The target, the bacterial transcriptional regulator MraZ, posed a problem of mixed chemistry. The site addressed here spread across helices and strands, with aromatic and aliphatic side chains lying among amides and acids. A nanobody had to cover the nonpolar surface without leaving the polar groups short of partners. All complexes were modeled, and all binding outcomes were computed rather than measured.

Target sequence: MPTKAGLPFLGHFPGVIDDKGRLSVPADYRHALPPESDGMVILTPGSSNFLNVFPLHRFNAVWEKADSDVLGFASSDSLARDTALLSEAAYRQFDSQGRITVPQSLLKAAGIGREVVFMGRWNHFVIWDARAFEEYRRTQALTPGDAWKRLIDQHPKA

Starting nanobody sequence: QVQLQESGGGLVQAGGSLRLSCAASGSVTNVLSNGWYRQAPGKQRELVAAILKGGSTIYANSVKGRFTISRDNAANTVYLQMNSLKPEDTAVYYCNVLLGLPEGRVALYWGQGTQVTVSS

Backbone model:
């Protein structure tokens, strides 16, 4: 389990975006941010109806592990890709009440309505459209019991 | 628009030191982070060091205790002091800057790179 650079982001929590685009981040997730983030996060669109939310220090590391072609630093088509990715990113800082304001353009681009679900992904978290999250759980996710059972397969004769 | 100019690279003997500089010009406001990355031939780019808006620093494990990142806000310049250099530190070193723009948008700018060569 993590012992430095904050606690992991785990579980899922409901949320509601207000008329001004503000969203209260769960206390567990606010407390999981390491001091190095200075309360700043970077929001980027996900591959589906969700937004990625990276603590600032994790966003710097994103460029370390990416294929150099994706980052565009080796003079390939990746430069155009990097530019497009950054045009969709936004930085936010928690306000005094633990809220972030999610840009309307990102909500629209990701198809996210007012009801959302926060979901942890260990070193960052995501904000799902609530209906899309329920559909994902129904069609593609396993129950915890079924997931554990598959992990510890107890069929010696397959 | 922001342009980054790296300097301070070159050839140095193992055990020696170099200081890289990355000077930013143009509309430099609201710096969220500055980073130094390196890429050796045939290797993936790796983060070497970063300094965040609040002053917090991050280092790759391979350089901790030997390299120090710092920033002069008045000069819009970030530095990488590299001590106890090893042949494994040979790479092209790139700096970047992540700016916060109005309405929470961001912009990322990269330098052209500077070669560091450490001979045995």
């Amino acid at each position: 389990m993590p012992t430095k650079a904050g606690l992991p982001f785990l579980g899922h929590f409901p949320g509601v975006i207000d008329d001004k685009g503000r969203l209260s981040v769960p206390a567990d997730y606010r407390h999981a941010l390491p001091p190095e983030s200075d309360g700043m996060v970077i929001l980027t669109p996900g591959s589906s109806n969700f937004l990625n939310v990276f603590p600032l220090h994790r966003f710097n590391a994103v460029w370390e592990k990416a294929d150099s072609d994706v980052l565009g630093f080796a003079s390939s088509d990746s430069l155009a890709r990097d530019t497009a990715l950054l045009s969709e990113a936004a930085y936010r800082q928690f306000d005094s009440q633990g809220r972030i304001t999610v840009p309307q353009s990102l909500l629209k681009a990701a198809g996210i309505g007012r009801e959302v679900v926060f979901m942890g992904r260990w070193n960052h978290f995501v904000i799902w459209d609530a209906r899309a999250f329920e559909e994902y759980r129904r069609t593609q996710a396993l129950t915890p019991g079924d997931a554990w059972k598959r992990l510890i397969d107890q069929h010696p004769k397959a | 628009q922001v342009q980054l100019q790296e300097s301070g690279g070159g050839l140095v003997q193992a055990g020696g030191s170099l200081r890289l500089s990355c000077a930013a010009s143009g509309s430099v406001t609201n710096v969220l982070s500055n980073g130094w990355y390196r890429q050796a031939p045939g290797k993936q780019r790796e983060l070497v060091a970063a300094i965040l808006k609040g002053g917090s620093t991050i280092y790759a494990n391979s350089v901790k205790g030997r390299f120090t990142i710092s920033r002069d806000n008045a000069a819009n310049t970030v530095y990488l002091q590299m001590n106890s250099l090893k042949p494994e530190d040979t790479a092209v070193y790139y700096c970047n800057v992540l700016l916060g723009l109005p309405e929470g948008r961001v912009a990322l700018y990269w330098g052209q790179g500077t070669q560091v060569t450490v001979s045995s």

Residues were numbered sequentially along each chain, not by an antibody scheme. Initially, the binder's CDR1 and CDR2 loops reached target residues including E36, H57, N60 and Y91, its CDR3 lay against F59, W63, L86 and Y91, and its framework met N60, W63, E64 and F73. Each design was compared with the working design, the best obtained up to that point.

Applied to the starting binder, S to Y at position 33 with L to K at position 108 strongly disfavored predicted binding. No reliable complex emerged. In CDR1, S33 had hydrogen-bonded to target N60, and in CDR3, L108 had rested on target W63 and L86. Either a bulky ring at a close polar contact or a charge on nonpolar surface could have been responsible.

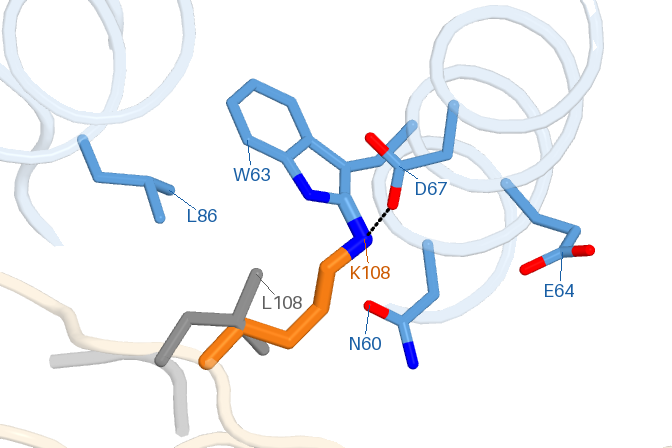
The L to K swap at binder position 108 near target N60, W63, E64, D67 and L86, with the old side chain gray, the new one orange and target residues blue. Dashes in these pictures mark polar contacts in a single prediction; the text goes by what most predictions agree on, which may be fewer bonds.

Two swaps were made next, A to M at position 50 and R to I at position 105, and the computed outcome was a steep decline. The binder's A50 in CDR2 had only grazed target N60, as R105 in CDR3 had grazed A89 and Y91. The variant could not be placed with confidence. Methionine might have crowded N60, but its effect was inseparable from the loss of arginine.

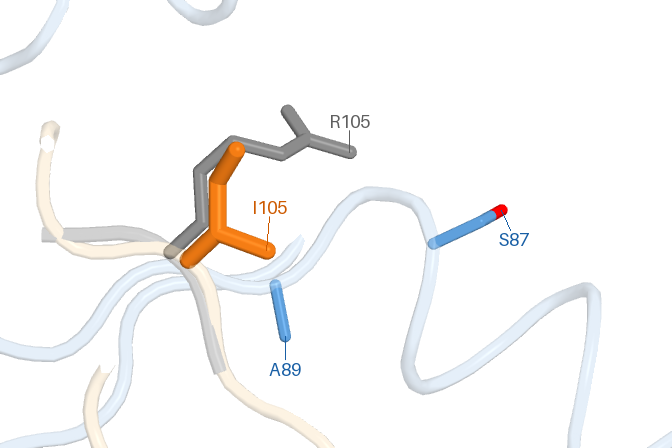
The R to I swap at binder position 105, with target S87 and A89.

With S to P at position 33 and A to V at position 50, expected affinity decreased sharply. The binding geometry was again uncertain. Proline removed the hydroxyl that had engaged target N60 and constrained the backbone, while valine added a branch beside the same target residue. Either might have disturbed the fit.

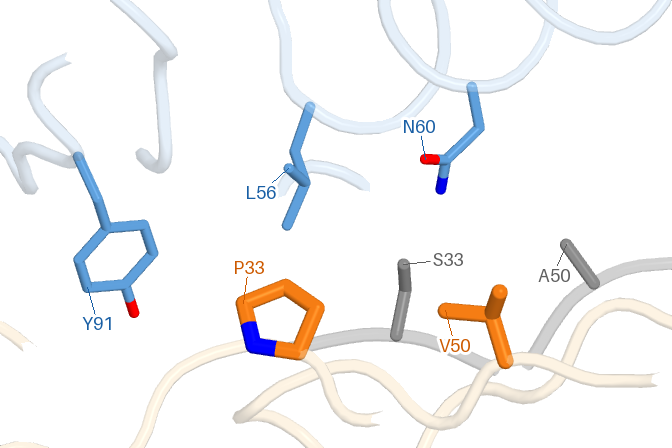
The S to P and A to V swaps at binder positions 33 and 50, with target L56, N60 and Y91.

Once G to D at position 104 was made, the modeled interaction was severely undermined. This CDR3 glycine had formed a backbone-to-backbone hydrogen bond with Y91 on a target strand, and the variant had no dependable placement. Holding a carboxylate against that strand perhaps cost more in lost hydration than nearby target R92 could repay.

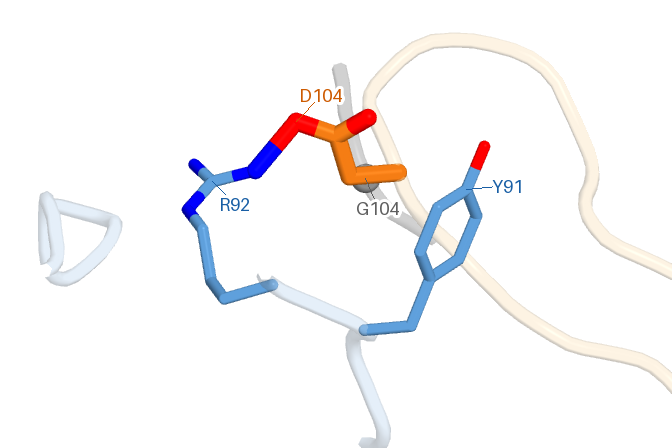
The G to D swap at binder position 104, with target Y91 and R92.

The swap of I to N at position 58 favored predicted binding. In CDR2, isoleucine had pressed against target H57, whereas asparagine only brushed it. Binder L52 lost its contact with target E36, and framework R45 gained a salt bridge to target D67. A polar amide might have suited this spot better, although the local contacts did not explain the gain. This became the working design.

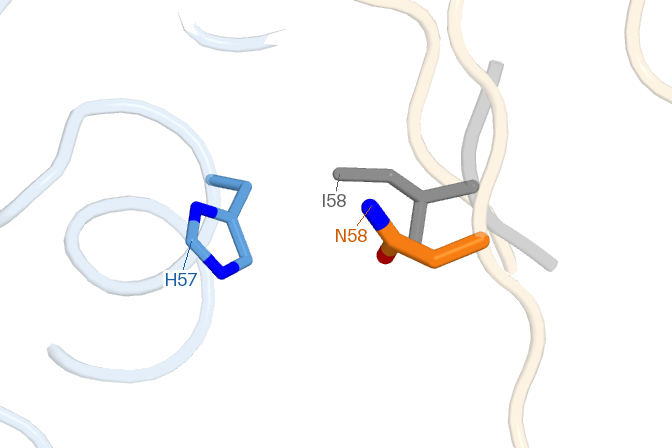
The I to N swap at binder position 58, with target H57.

A further design combined S to L at position 56 with L to Y at position 108, and computed binding declined. In CDR2, L56 added target H57 to the serine's contact with E36. Binder Y108 retained target W63 and L86 and formed a hydrogen bond to W63. However, the framework lost the R45 salt bridge and a backbone hydrogen bond from L47 to target E64, suggesting that the local gains came with poorer seating elsewhere.

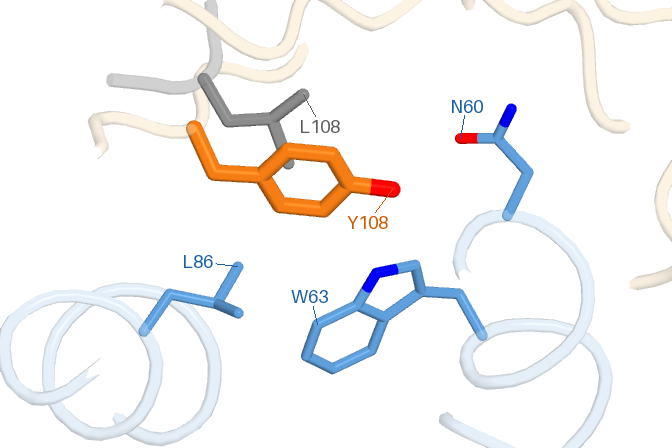
The L to Y swap at binder position 108, with target N60, W63 and L86.

The variant with G to R at position 100 showed a large decrease in predicted affinity. The CDR3 glycine had made only marginal contact with target Y91, and with arginine no convincing complex was obtained. The loop might have needed glycine's flexibility or lacked room for a long, charged side chain.

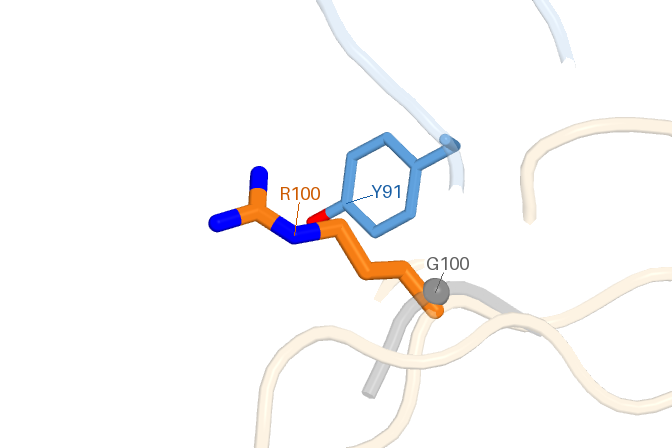
The G to R swap at binder position 100, with the variant overlaid on the earlier design's pose beside target Y91.

After L to M at position 108, the modeled interaction was essentially preserved. Methionine covered target W63 and L86 as leucine had, consistent with their similar size and nonpolar character. Binder W110 picked up target L71, while the R45 salt bridge disappeared without evident penalty. The working design kept leucine.

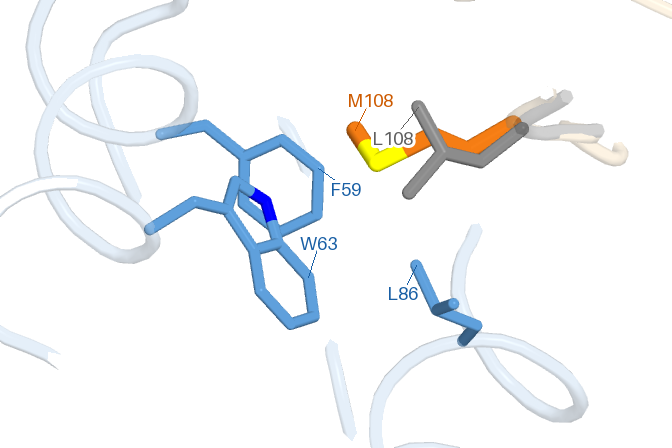
The L to M swap at binder position 108, with target F59, W63 and L86.

Applied alone, R to T at position 105 disfavored computed binding. Both residues only skimmed target A89 and Y91, with threonine also reaching A90. The R45 salt bridge was lost, but the neutral methionine design had lost it too, so the contacts left this decline unexplained.

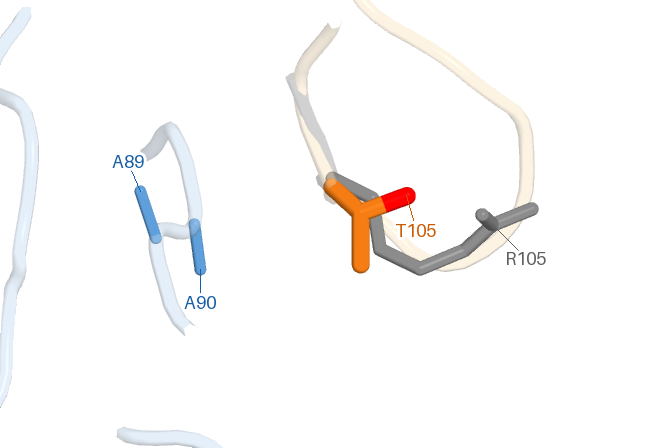
The R to T swap at binder position 105, with target A89 and A90.

A change of N to A at position 96 likewise brought a predicted decline. At the base of CDR3, asparagine had lightly touched target W63, whereas alanine made no stable target contact, and the R45 salt bridge was again absent. The amide possibly filled space beside W63 or helped support the loop.

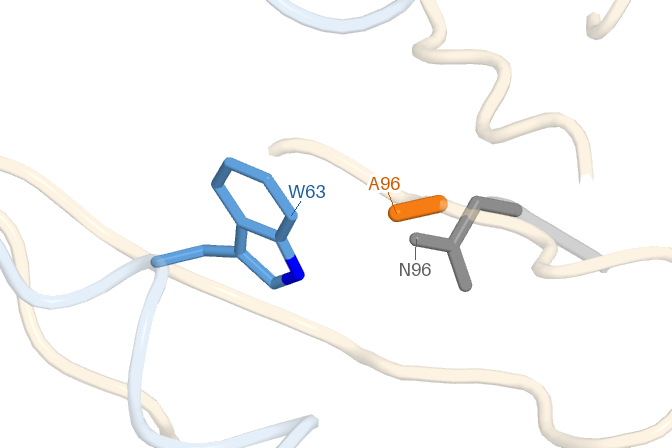
The N to A swap at binder position 96, with target W63.

With S to Y at position 56 and G to Y at position 104, expected affinity increased. Binder Y56 spanned target P34, E36 and H57, where serine had met only E36. Binder Y104 kept the backbone hydrogen bond to target Y91 and laid its side chain against Y91 and R92. Binder V106 also gained target L86, although the R45 salt bridge was missing. Broad, uncharged rings plausibly covered more surface at both ends of the site, but neither swap could be credited alone. Both entered the working design.

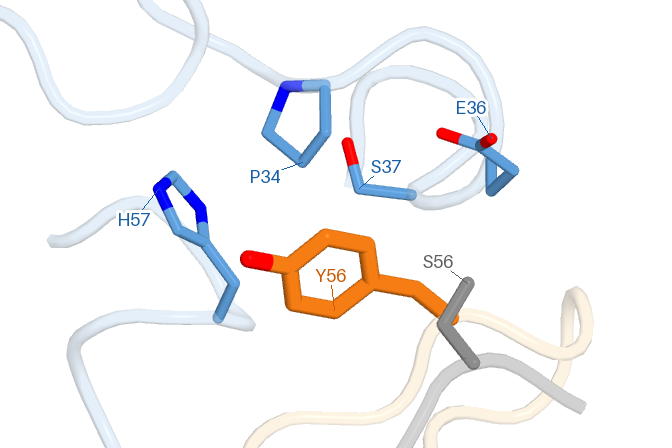
The S to Y swap at binder position 56, with target P34, E36, S37 and H57.

Once S to V at position 33 was introduced, the modeled interaction was greatly weakened. Valine made nonpolar contact with target L56 and N60 but could not reproduce the serine's hydrogen bond to N60. Binder Y104 also lost its packing against target Y91. This single swap suggested that the hydroxyl was worth more than added hydrophobic contact.

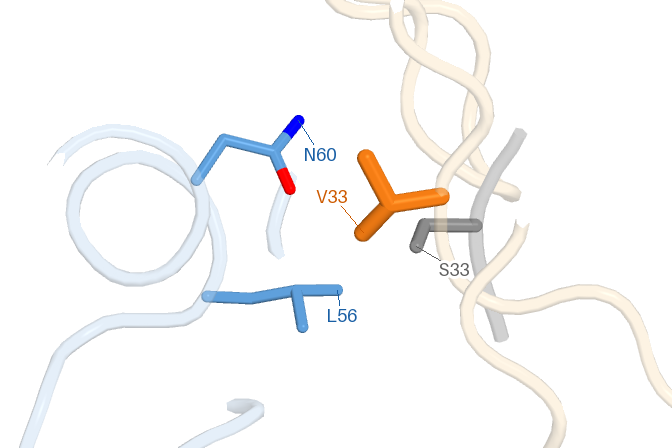
The S to V swap at binder position 33, with target L56 and N60.

The swap of L to F at position 108 disfavored predicted binding. Phenylalanine still lay on target W63 and L86, and binder V106 gained target A89, so no lost contact accounted for the result. Together with the earlier tyrosine design, it hinted that a rigid ring fitted here less well than an aliphatic chain.

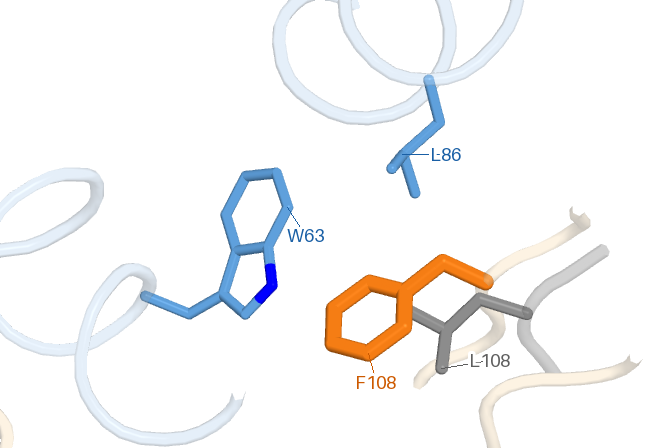
The L to F swap at binder position 108, with target W63 and L86.

Another design carried A to K at position 50, and computed binding declined. Alanine had by then settled against target N60. Lysine kept that contact and added hydrogen bonds to N60 and to the backbone of target L56 and H57. Meanwhile, binder S33 lost its bond to N60, and binder Y37 and R45 lost contacts with target W63. The long side chain apparently made its own bonds at the expense of established ones.

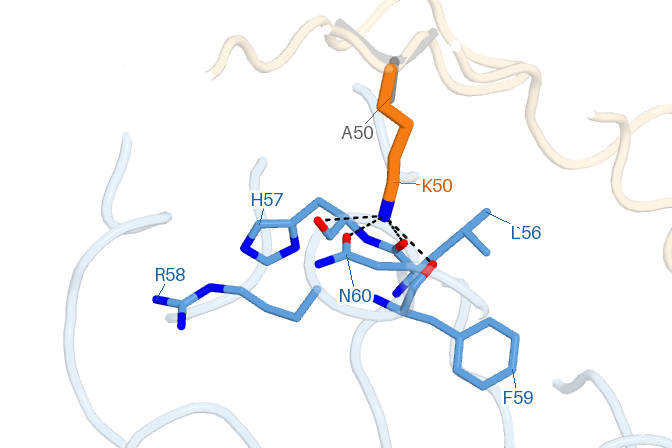
The A to K swap at binder position 50, with target L56, H57, R58, F59 and N60.

For Y to L at position 56 with L to Y at position 108, predicted affinity fell steeply. Binder L56 retained target E36 but gave up P34 and H57, while Y108 stayed on W63 and L86. Framework L47 lost its hold on target N60 and E64. The result was consistent with a preference for tyrosine at 56 and an aliphatic residue at 108, without showing which mattered more.

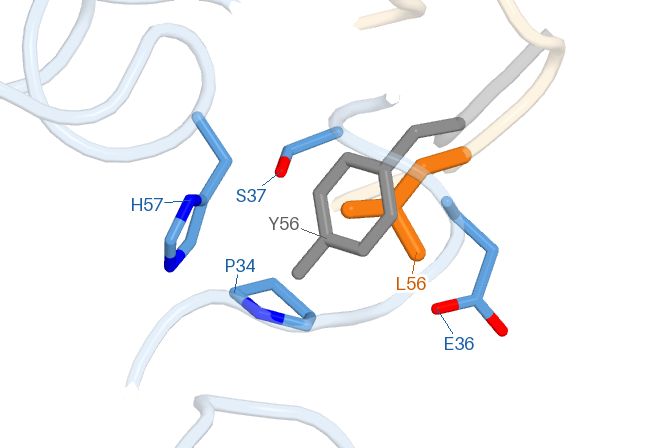
The Y to L swap at binder position 56, with target P34, E36, S37 and H57.

Once L to Q at position 98 was made, the modeled interaction was heavily undermined. The CDR3 leucine had sat against target F59, and the glutamine variant yielded no trustworthy arrangement. A polar amide was probably a poor replacement on this hydrophobic surface.

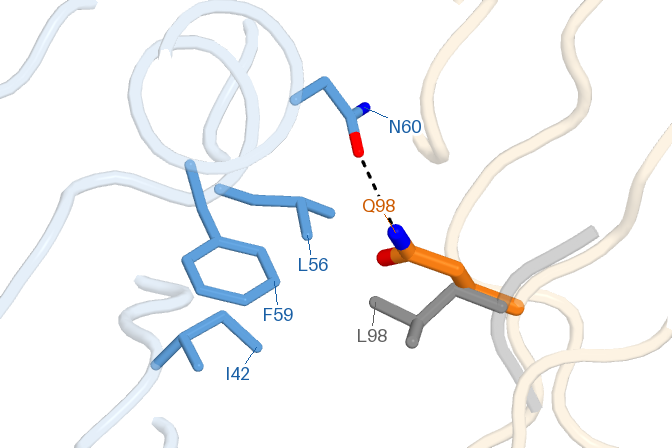
The L to Q swap at binder position 98, with target I42, L56, F59 and N60.

Applied to the working design, L to I at position 108 favored predicted binding. Isoleucine kept target W63 and L86 and also reached D82. Binder L32 gained contact with target M40, while Y104 lost its packing on target Y91. Since leucine and isoleucine are isomers, the benefit probably came from the placement of the branch. The swap was carried forward.

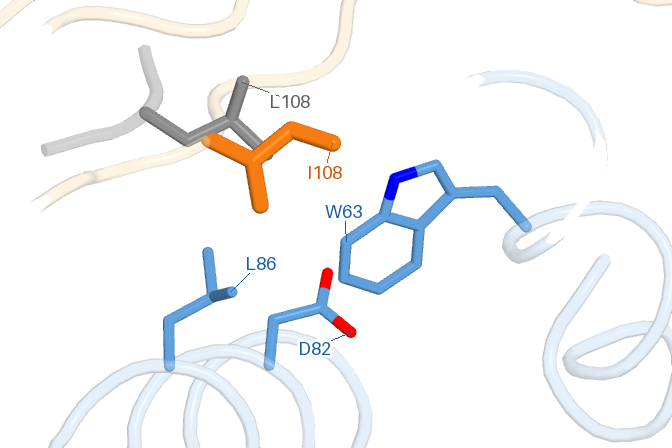
The L to I swap at binder position 108, with target W63, D82 and L86.

Swaps of S to T at position 33 and A to M at position 107 together left computed binding about unchanged. Threonine preserved the hydrogen bond to target N60 and added contact with L56, while methionine in CDR3, like alanine, only grazed target L86. Threonine resembles valine in shape, so the contrast with that design further implicated the hydroxyl. Neither swap was retained.

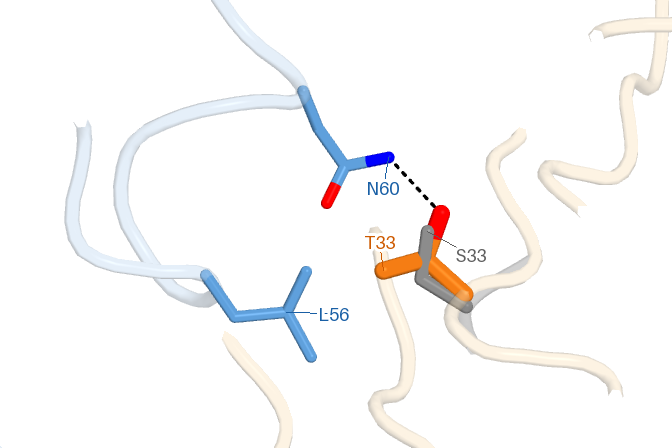
The S to T swap at binder position 33, with target L56 and N60.

The best design overall carried S to Y at position 56, I to N at position 58, G to Y at position 104 and L to I at position 108. It was predicted to bind far better than the starting nanobody, with a confidently modeled interface.

Final nanobody sequence: QVQLQESGGGLVQAGGSLRLSCAASGSVTNVLSNGWYRQAPGKQRELVAAILKGGYTNYANSVKGRFTISRDNAANTVYLQMNSLKPEDTAVYYCNVLLGLPEYRVAIYWGQGTQVTVSS

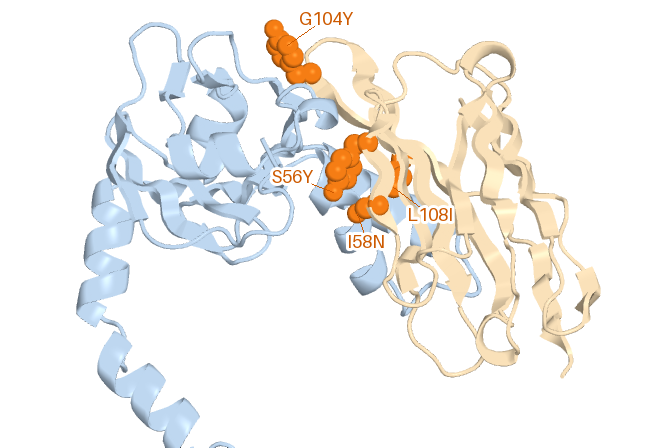
The whole final complex, with the target pale blue, the binder pale orange and side chains that differ from the start shown as orange spheres.

Taken together, the predictions favored a binder with a small hydroxyl residue at position 33 to engage target N60, and a compact alanine beside it at 50. The target's hydrophobic surface was best served by aliphatic side chains, with leucine at 98 against F59 and isoleucine at 108 against W63, D82 and L86. Tyrosines at 56 and 104 were favored as a pair, covering target P34, E36 and H57 at one end and meeting R92 and the Y91 backbone at the other. Asparagine was preferred to isoleucine at 58. Binder N30, L32 and V106 around target Y91, and framework Y37, R45, L47 and W110 along target N60, W63, E64 and F73, completed the interface but were not varied.

The predictions argued against losing the hydroxyl at 33, placing lysine at 50, glutamine at 98 or aspartate at 104, and putting a ring at 108. They also favored keeping the binder's N96, G100 and R105 despite their sparse contacts, and gave no support to added hydrogen bonds that came at the cost of established ones.